Minibinder design against a bacterial DUF3368 domain-containing protein

The starting design was a helical minibinder of 94 residues with no reliable pose on its target, a bacterial DUF3368 domain-containing protein. All structures and binding effects described here were computed, not measured.

Target sequence: MTRQWVVNASPLIVLTKINQVHLLSELCDEVVIPSGVVQEICIAPDNDPAKLWILNEGTIYIQDVKQIDPVIAAWGLGLGESHVLTWIYNNPGYEAILDDRAAKTAALALEIPVRGTLGVILLAKREGKVEAAKPIFEQLIQVGFRVSTQVLESALRLVDE

Starting binder sequence: SSAQDEGLSPGERERRELIRALAQNFFNLEHAWREALAEGDLEEAENLRQAMIRLVKRNREKFRAYLRLKKEGYKFDVKYDTKAAERRLERLAQ

Predicted complex (target, then binder):
């Protein structure tokens, strides 16, 4: 099965902060990072982990998106999220890696598969790329990833932790 | 494409596909809104309600075109187009 992902800023920011961004290439066959996501990340200071990663190791994944599709623009999403959905809207077969609830709803309405940052970690556990999900979830919280205790507990149950 | 699309110009085919995509966005939103209500997630339900209003207001002519084409017998391949959802779209597209 071929996995193809288009990744938004929030997952990149947190995965680089916890040193787990390598999972992107280990779990899927193709990674796309739209230019709008790059623009959002590059607002950060030059020493920001996500900025450093995207401008060095991540450059090979960057794809230019010039116009936001009108169907997506009507949702009022951020630039990166709009680029993620627009790129996938024009390139079916990709999964959106998104954390924002509104972007997830738009993706659902556009019949675009969505996986959040927690879902990437759960997949890594199921595929044997990490030993346990729970310590990684704890790292996510420490770097400011917002998630309810109920969601965390439900996610850990899916991988018997 | 279907038989009902035969004879349509490339521009009209493109327009109808955009109309279909917008309608599907609306119906999936309306469906998610009803699920949020059923789960008691009132904050999510309100967010979805506002998203529906914004979408219709920004694209009123295309949603009016959707309703007109459907009334004329054009069959859009959309999901969750219940009579209740369509009445909501009609009211919002006025």
């Amino acid at each position: 099965m071929t996995r193809q992902w288009v990744v938004n800023a929030s997952p990149l920011i947190v995965l680089t902060k916890i040193n787990q961004v390598h999972l992107l290439s280990e779990l899927c066959d193709e990674v796309v990072i739209p230019s709008g996501v790059v623009q959002e990340i590059c607002i950060a200071p030059d020493n920001d982990p996500a900025k450093l990663w995207i401008l060095n190791e991540g450059t090979i994944y960057i794809q230019d998106v010039k116009q936001i599709d009108p169907v997506i623009a009507a949702w009022g999403l951020g630039l990166g999220e709009s680029h993620v959905l627009t790129w996938i809207y024009n390139n079916p077969g990709y999964e959106a890696i998104l954390d924002d609830r509104a972007a997830k709803t738009a993706a659902l309405a556009l019949e675009i598969p969505v996986r959040g940052t927690l879902g990437v970690i759960l997949l890594a556990k199921r595929e044997g790329k990490v030993e346990a999900a729970k310590p990684i979830f704890e790292q996510l919280i420490q770097v400011g990833f917002r998630v309810s205790t109920q969601v965390l507990e439900s996610a850990l149950r899916l991988v018997d932790e | 494409s279907s038989a009902q699309d035969e004879g349509l110009s490339p521009g009209e085919r493109e327009r109808r596909e955009l109309i279909r995509a917008l309608a599907q966005n609306f119906f999936n939103l309306e469906h998610a809104w009803r699920e949020a209500l059923a789960e008691g997630d009132l904050e999510e339900a309100e967010n979805l309600r506002q998203a529906m209003i914004r979408l219709v207001k920004r694209n009123r002519e295309k949603f009016r075109a959707y309703l007109r084409l459907k009334k004329e017998g054009y069959k859009f391949d959309v999901k969750y187009d219940t009579k209740a959802a369509e009445r909501r779209l009609e009211r919002l597209a006025q």

Each step made replacements in the template, meaning the best binder so far, and was compared with it.

Step 1. Leu22 to Phe, in the first helix, was tried with Lys79 to Arg, in a loop; neither old residue had a known contact. Predicted binding held about steady. A larger hydrophobic side chain and a different positive one left the pose unresolved.

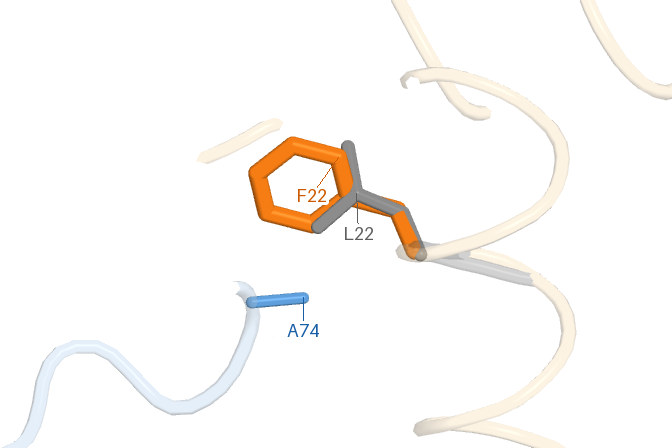
Leu22 to Phe near target Ala74, with the old binder laid onto the new pose (old side chain gray, new one orange, target residues blue). Throughout, dashed lines are the polar contacts of just the one model drawn; the text follows the consensus of the predictions, so the two can differ.

Step 2. Leu29 to Arg and Arg58 to Asp altered the first and second helices of the still unplaced binder. The variant was predicted to grip less firmly. One replacement added a charge and the other reversed one, but no pose emerged to show which mattered.

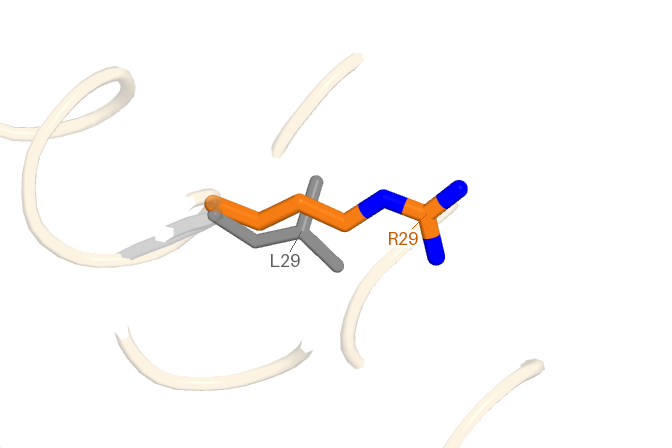
Leu29 to Arg, with the old binder laid onto the new pose and no target residue close enough to draw.

Step 3. Leu48 to Thr changed a second-helix residue with no established partner. Modelled affinity stayed about the same. The smaller, more polar side chain left the placement uncertain.

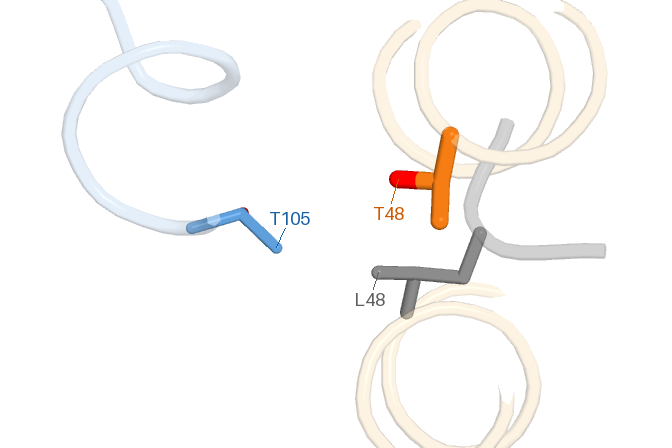
Leu48 to Thr, shown with target Thr105.

Step 4. Leu55 to Arg changed another second-helix leucine without a known contact. Binding was expected to be weaker than the template's. No dependable pose appeared, though the result suggested that this position preferred a hydrophobic side chain to a charged one.

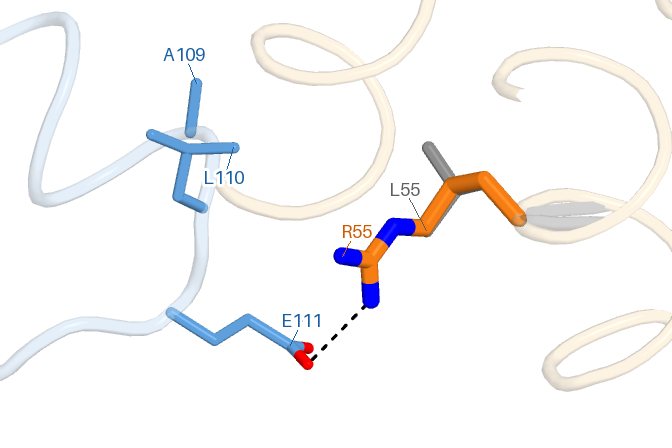
Leu55 to Arg near target Ala109, Leu110 and Glu111, with the old binder laid onto the new pose.

Step 5. Ala21 to Gly removed a first-helix methyl group whose contacts were unknown. The model estimated little change in binding. Glycine tends to loosen helices, but there was still no defined interface on which to judge it.

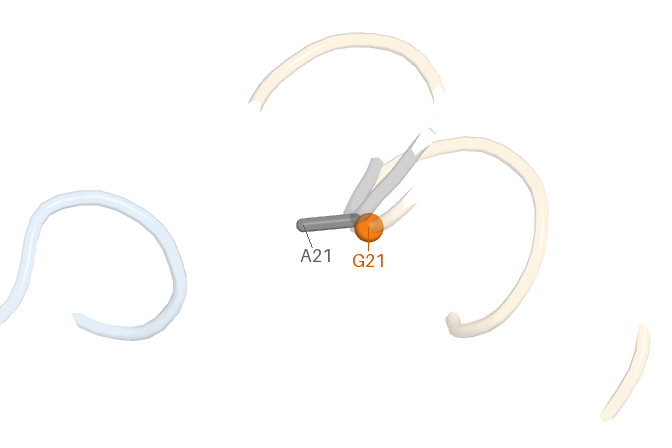
Ala21 to Gly, with the old binder laid onto the new pose and no target residue within drawing range.

Step 6. Asn28 to His was tried in the first helix, where the asparagine had no assigned partner. Binding stayed roughly level, per the model. Exchanging the amide for a ring did not settle the pose.

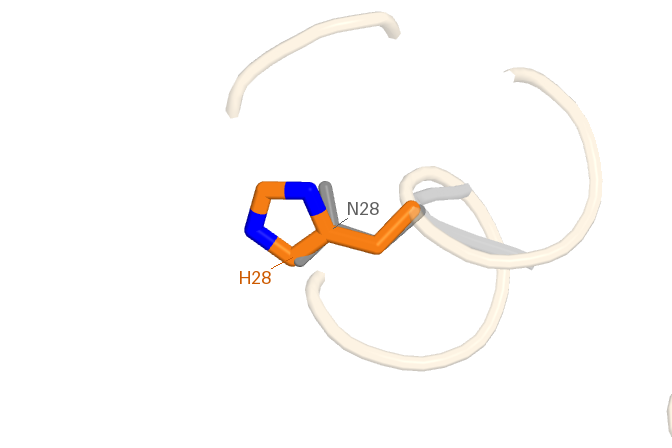
Asn28 to His, with the old binder laid onto the new pose and no nearby target residue to show.

Step 7. Asn25 to Ser and Asn47 to Arg replaced one asparagine in each helix, neither with a known contact. The binder was predicted to grip far more firmly and became the template. A definite pose appeared, with Ser25 against target Ala109 and Arg47 against target Arg101, despite their like charges. The small serine may have let the helix approach more closely, although neither replacement was tested alone.

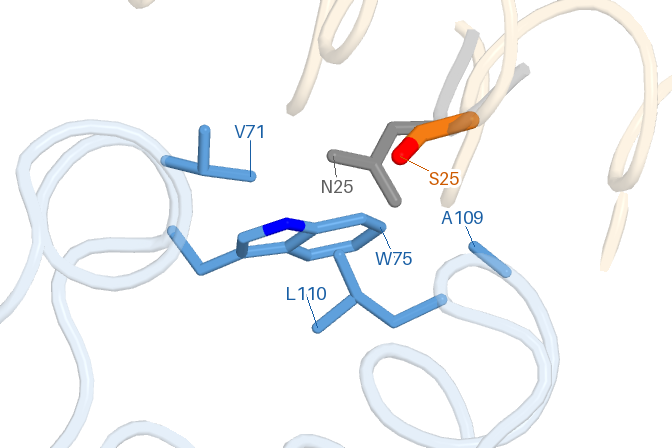
Asn25 to Ser among target Val71, Trp75, Ala109 and Leu110.

Step 8. Asn59 to Ile replaced a second-helix residue that rested on target Ala74 and hydrogen-bonded to its backbone. Computed affinity decreased sharply, and the pose became uncertain. Isoleucine's side chain cannot form that bond, which probably helped anchor the helix.

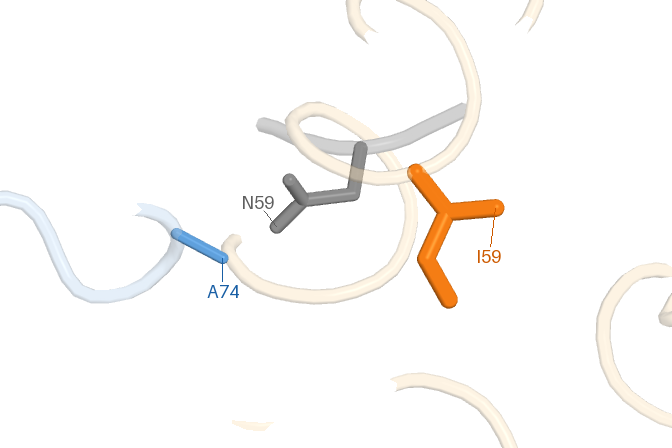
Asn59 to Ile beside target Ala74.

Step 9. Leu18 to Trp came with Arg58 to Trp. Leu18, in the first helix, had lain against target Pro70 and Val71, while Arg58 had bonded to the target's Ala74 backbone and leaned on its Trp75. Binding was expected to be weaker. The variant had no reliable pose, perhaps because either bulky ring crowded the interface or because arginine's bond was lost.

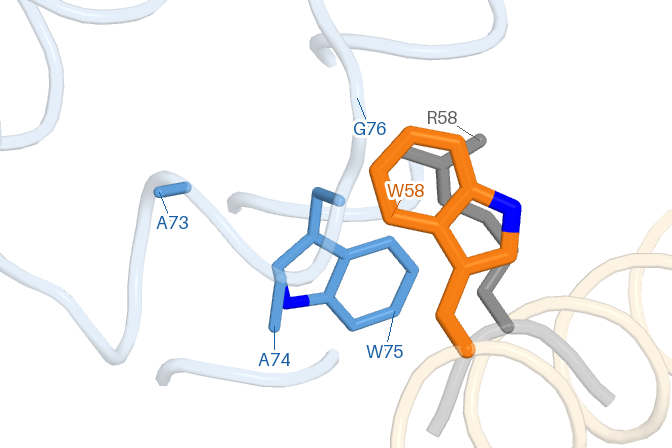
Arg58 to Trp near target Ala74, Trp75 and Gly76.

Step 10. Arg20 to Val and Ala32 to Ser both fell in the first helix. Arg20 had no lasting target contact, and Ala32 only grazed target Leu108. The model estimated much diminished binding, with no settled pose. Such sparse contacts did not explain the loss, though both new residues generally favor helices less than the old ones.

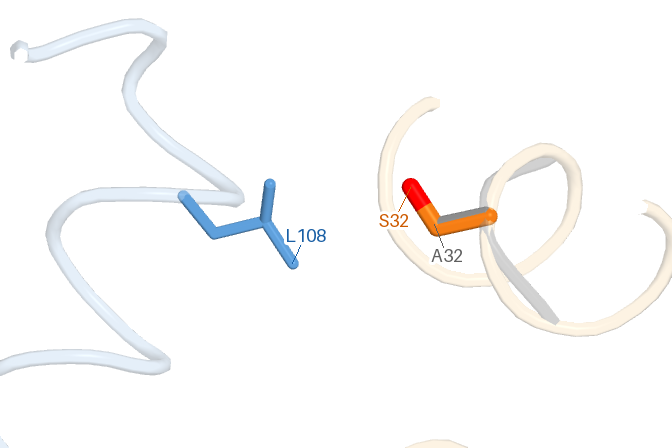
Ala32 to Ser near target Leu108, with the variant laid onto the earlier design's pose.

Step 11. Glu17 to Arg was tried at a first-helix position that made no consistent target contact. Predicted binding rose, and the replacement was carried forward. Arg17 formed a salt bridge with Asp69 in a target loop, so turning a negative charge into a complementary positive one likely explained the gain.

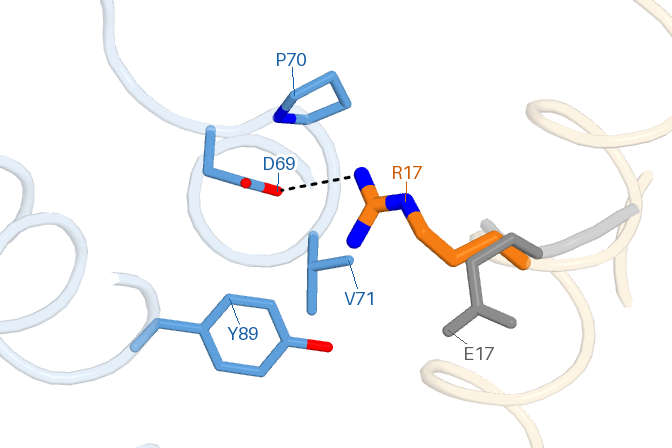
Glu17 to Arg with target Asp69, Pro70, Val71 and Tyr89.

Step 12. Arg58 to Phe and Lys79 to Met replaced two positive residues. Arg58 had engaged the target's Ala74 backbone and Trp75, and Lys79 had formed a salt bridge with target Glu111. The modelled grip was far less firm, and the binder lost its defined placement. Neither new side chain could supply those polar interactions, and either loss may have been responsible.

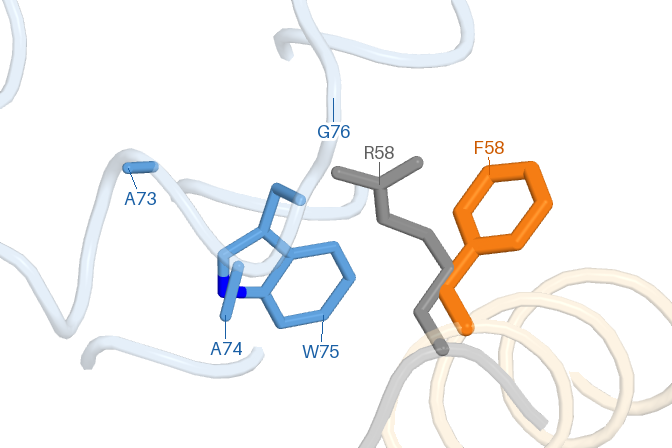
Arg58 to Phe alongside target Ala74, Trp75 and Gly76.

Step 13. Leu29 to Met changed a residue nestled against target Trp75 and Ala109. Predicted affinity fell steeply. Methionine touched the same two residues, so the contacts offered no explanation; possibly the branched leucine fitted better than a flexible chain.

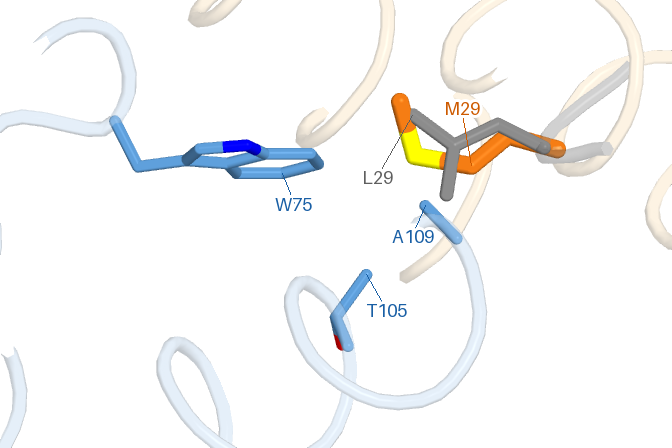
Leu29 to Met near target Trp75, Thr105 and Ala109.

Step 14. Leu55 to Phe was paired with Asp77 to Gly. Leu55 had rested on target Trp75, while Asp77, in a loop, had no regular partner on the target. Much weaker binding was expected, and no clear pose remained. The ring may have been too bulky beside the tryptophan, or glycine may have loosened the loop.

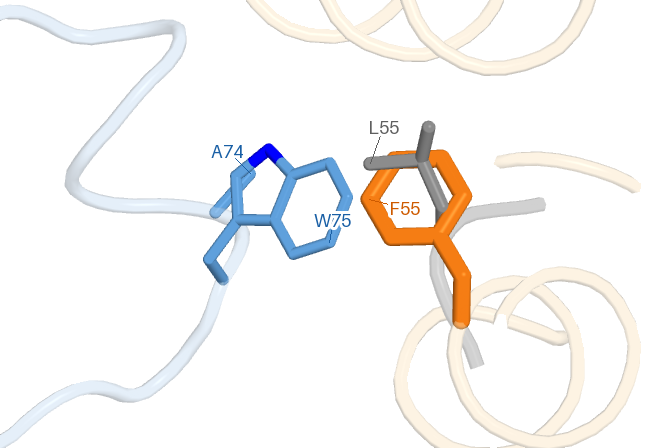
Leu55 to Phe next to target Ala74 and Trp75.

Step 15. Arg17 to His came with Asn28 to His. Arg17 had paired with target Asp69, and Asn28 had touched target Ala109 and hydrogen-bonded to its backbone. The model estimated a large loss of binding and could not place the variant reliably. Histidine, mostly uncharged, probably could not sustain the salt bridge, and its ring may have disrupted the backbone bond. His28 had made little difference in step 6, but that template had no defined interface to lose.

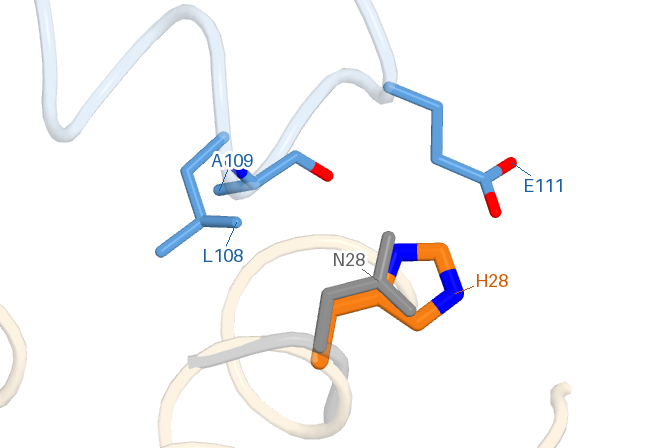
Asn28 to His near target Leu108, Ala109 and Glu111.

Step 16. Ala23 to Val was tried with Arg47 back to Asn. Ala23, in the first helix, had no persistent target contact, and Arg47 had sat against target Arg101. Binding rose greatly, per the model, and both replacements entered the template. Asn47 still touched Arg101 and added a hydrogen bond to target Thr105, while Val23 made no steady contact. Relief of charge repulsion was a plausible cause, but an indirect effect of valine could not be excluded.

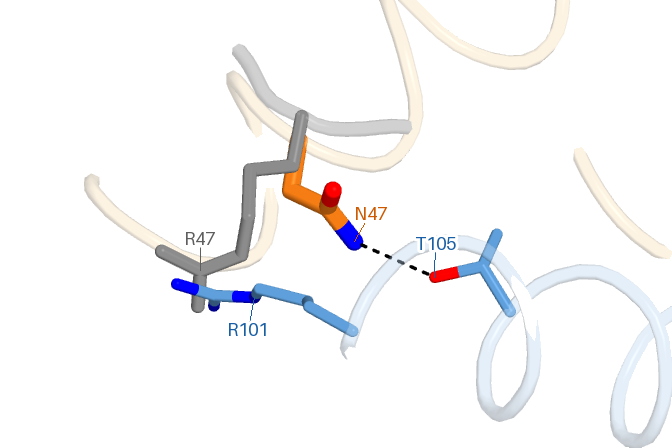
Arg47 to Asn with target Arg101 and Thr105.

Step 17. Leu18 to Met and Asn47 to Ser changed the residues touching target Pro70 and Val71, and target Arg101 and Thr105, respectively. The binder was predicted to hold less firmly. Met18 kept only the Pro70 contact, and Ser47 hydrogen-bonded to Arg101 instead of Thr105. Reduced packing at either site may have been the cost.

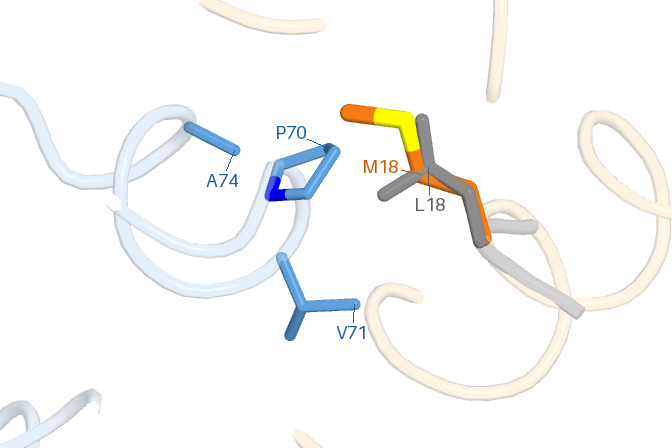
Leu18 to Met near target Pro70, Val71 and Ala74.

Step 18. Arg17 back to Glu came with Ser25 to Gln. Arg17 had bridged to target Asp69, and Ser25 now both touched target Ala109 and bonded to its backbone. Computed affinity decreased. Glu17 lost the bridge, while Gln25 hydrogen-bonded to target Trp75 and lay against target Ala109 and Leu110. Binder Ala32, Glu43 and Ala51 gained contacts, but binder Leu22 lost its packing on target Ala74 and Asn59 its bond there. Given step 11, the missing bridge probably contributed, and the longer glutamine may also have shifted the helices.

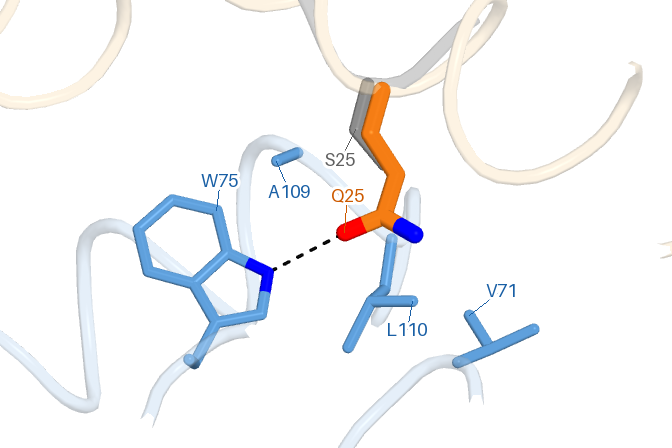
Ser25 to Gln among target Val71, Trp75, Ala109 and Leu110.

The best design overall came from step 16. It differed from the start by Glu17 to Arg, Ala23 to Val and Asn25 to Ser, and had a well-defined modelled interface and far stronger predicted binding.

Final binder sequence: SSAQDEGLSPGERERRRLIRALVQSFFNLEHAWREALAEGDLEEAENLRQAMIRLVKRNREKFRAYLRLKKEGYKFDVKYDTKAAERRLERLAQ

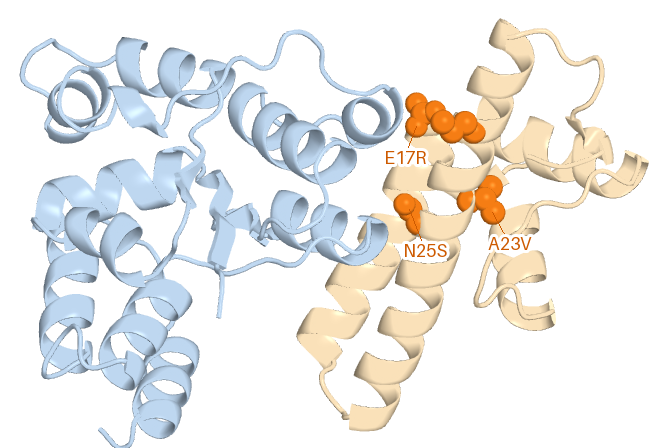
The final complex, with the target pale blue, the binder pale orange and side chains that differ from the start as orange spheres.

The predictions favored a hydrophobic core of moderate-sized side chains: binder Leu18 on target Pro70 and Val71, and binder Leu29 and Leu55 on target Trp75, with binder Ala21 and Leu22 covering target Val71 and Ala74. Around it they favored hydrogen-bond donors, with binder Arg58 and Asn59 reaching the target's Ala74 backbone, and binder Asn28 and the small Ser25 reaching its Ala109 backbone. At the edges, charges were complementary: binder Arg17 met target Asp69, binder Lys79 met target Glu111, and binder Glu43 and Glu44 met target Arg101, beside which the neutral binder Asn47 bonded to target Thr105.

The clearest things to avoid, each tested alone, were isoleucine at binder position 59, methionine at 29, arginine at 55 and glutamate at 17. Less certainly, because the evidence came from paired replacements, the predictions also disfavored aromatic rings at binder positions 18, 55 and 58, and a positive charge facing target Arg101.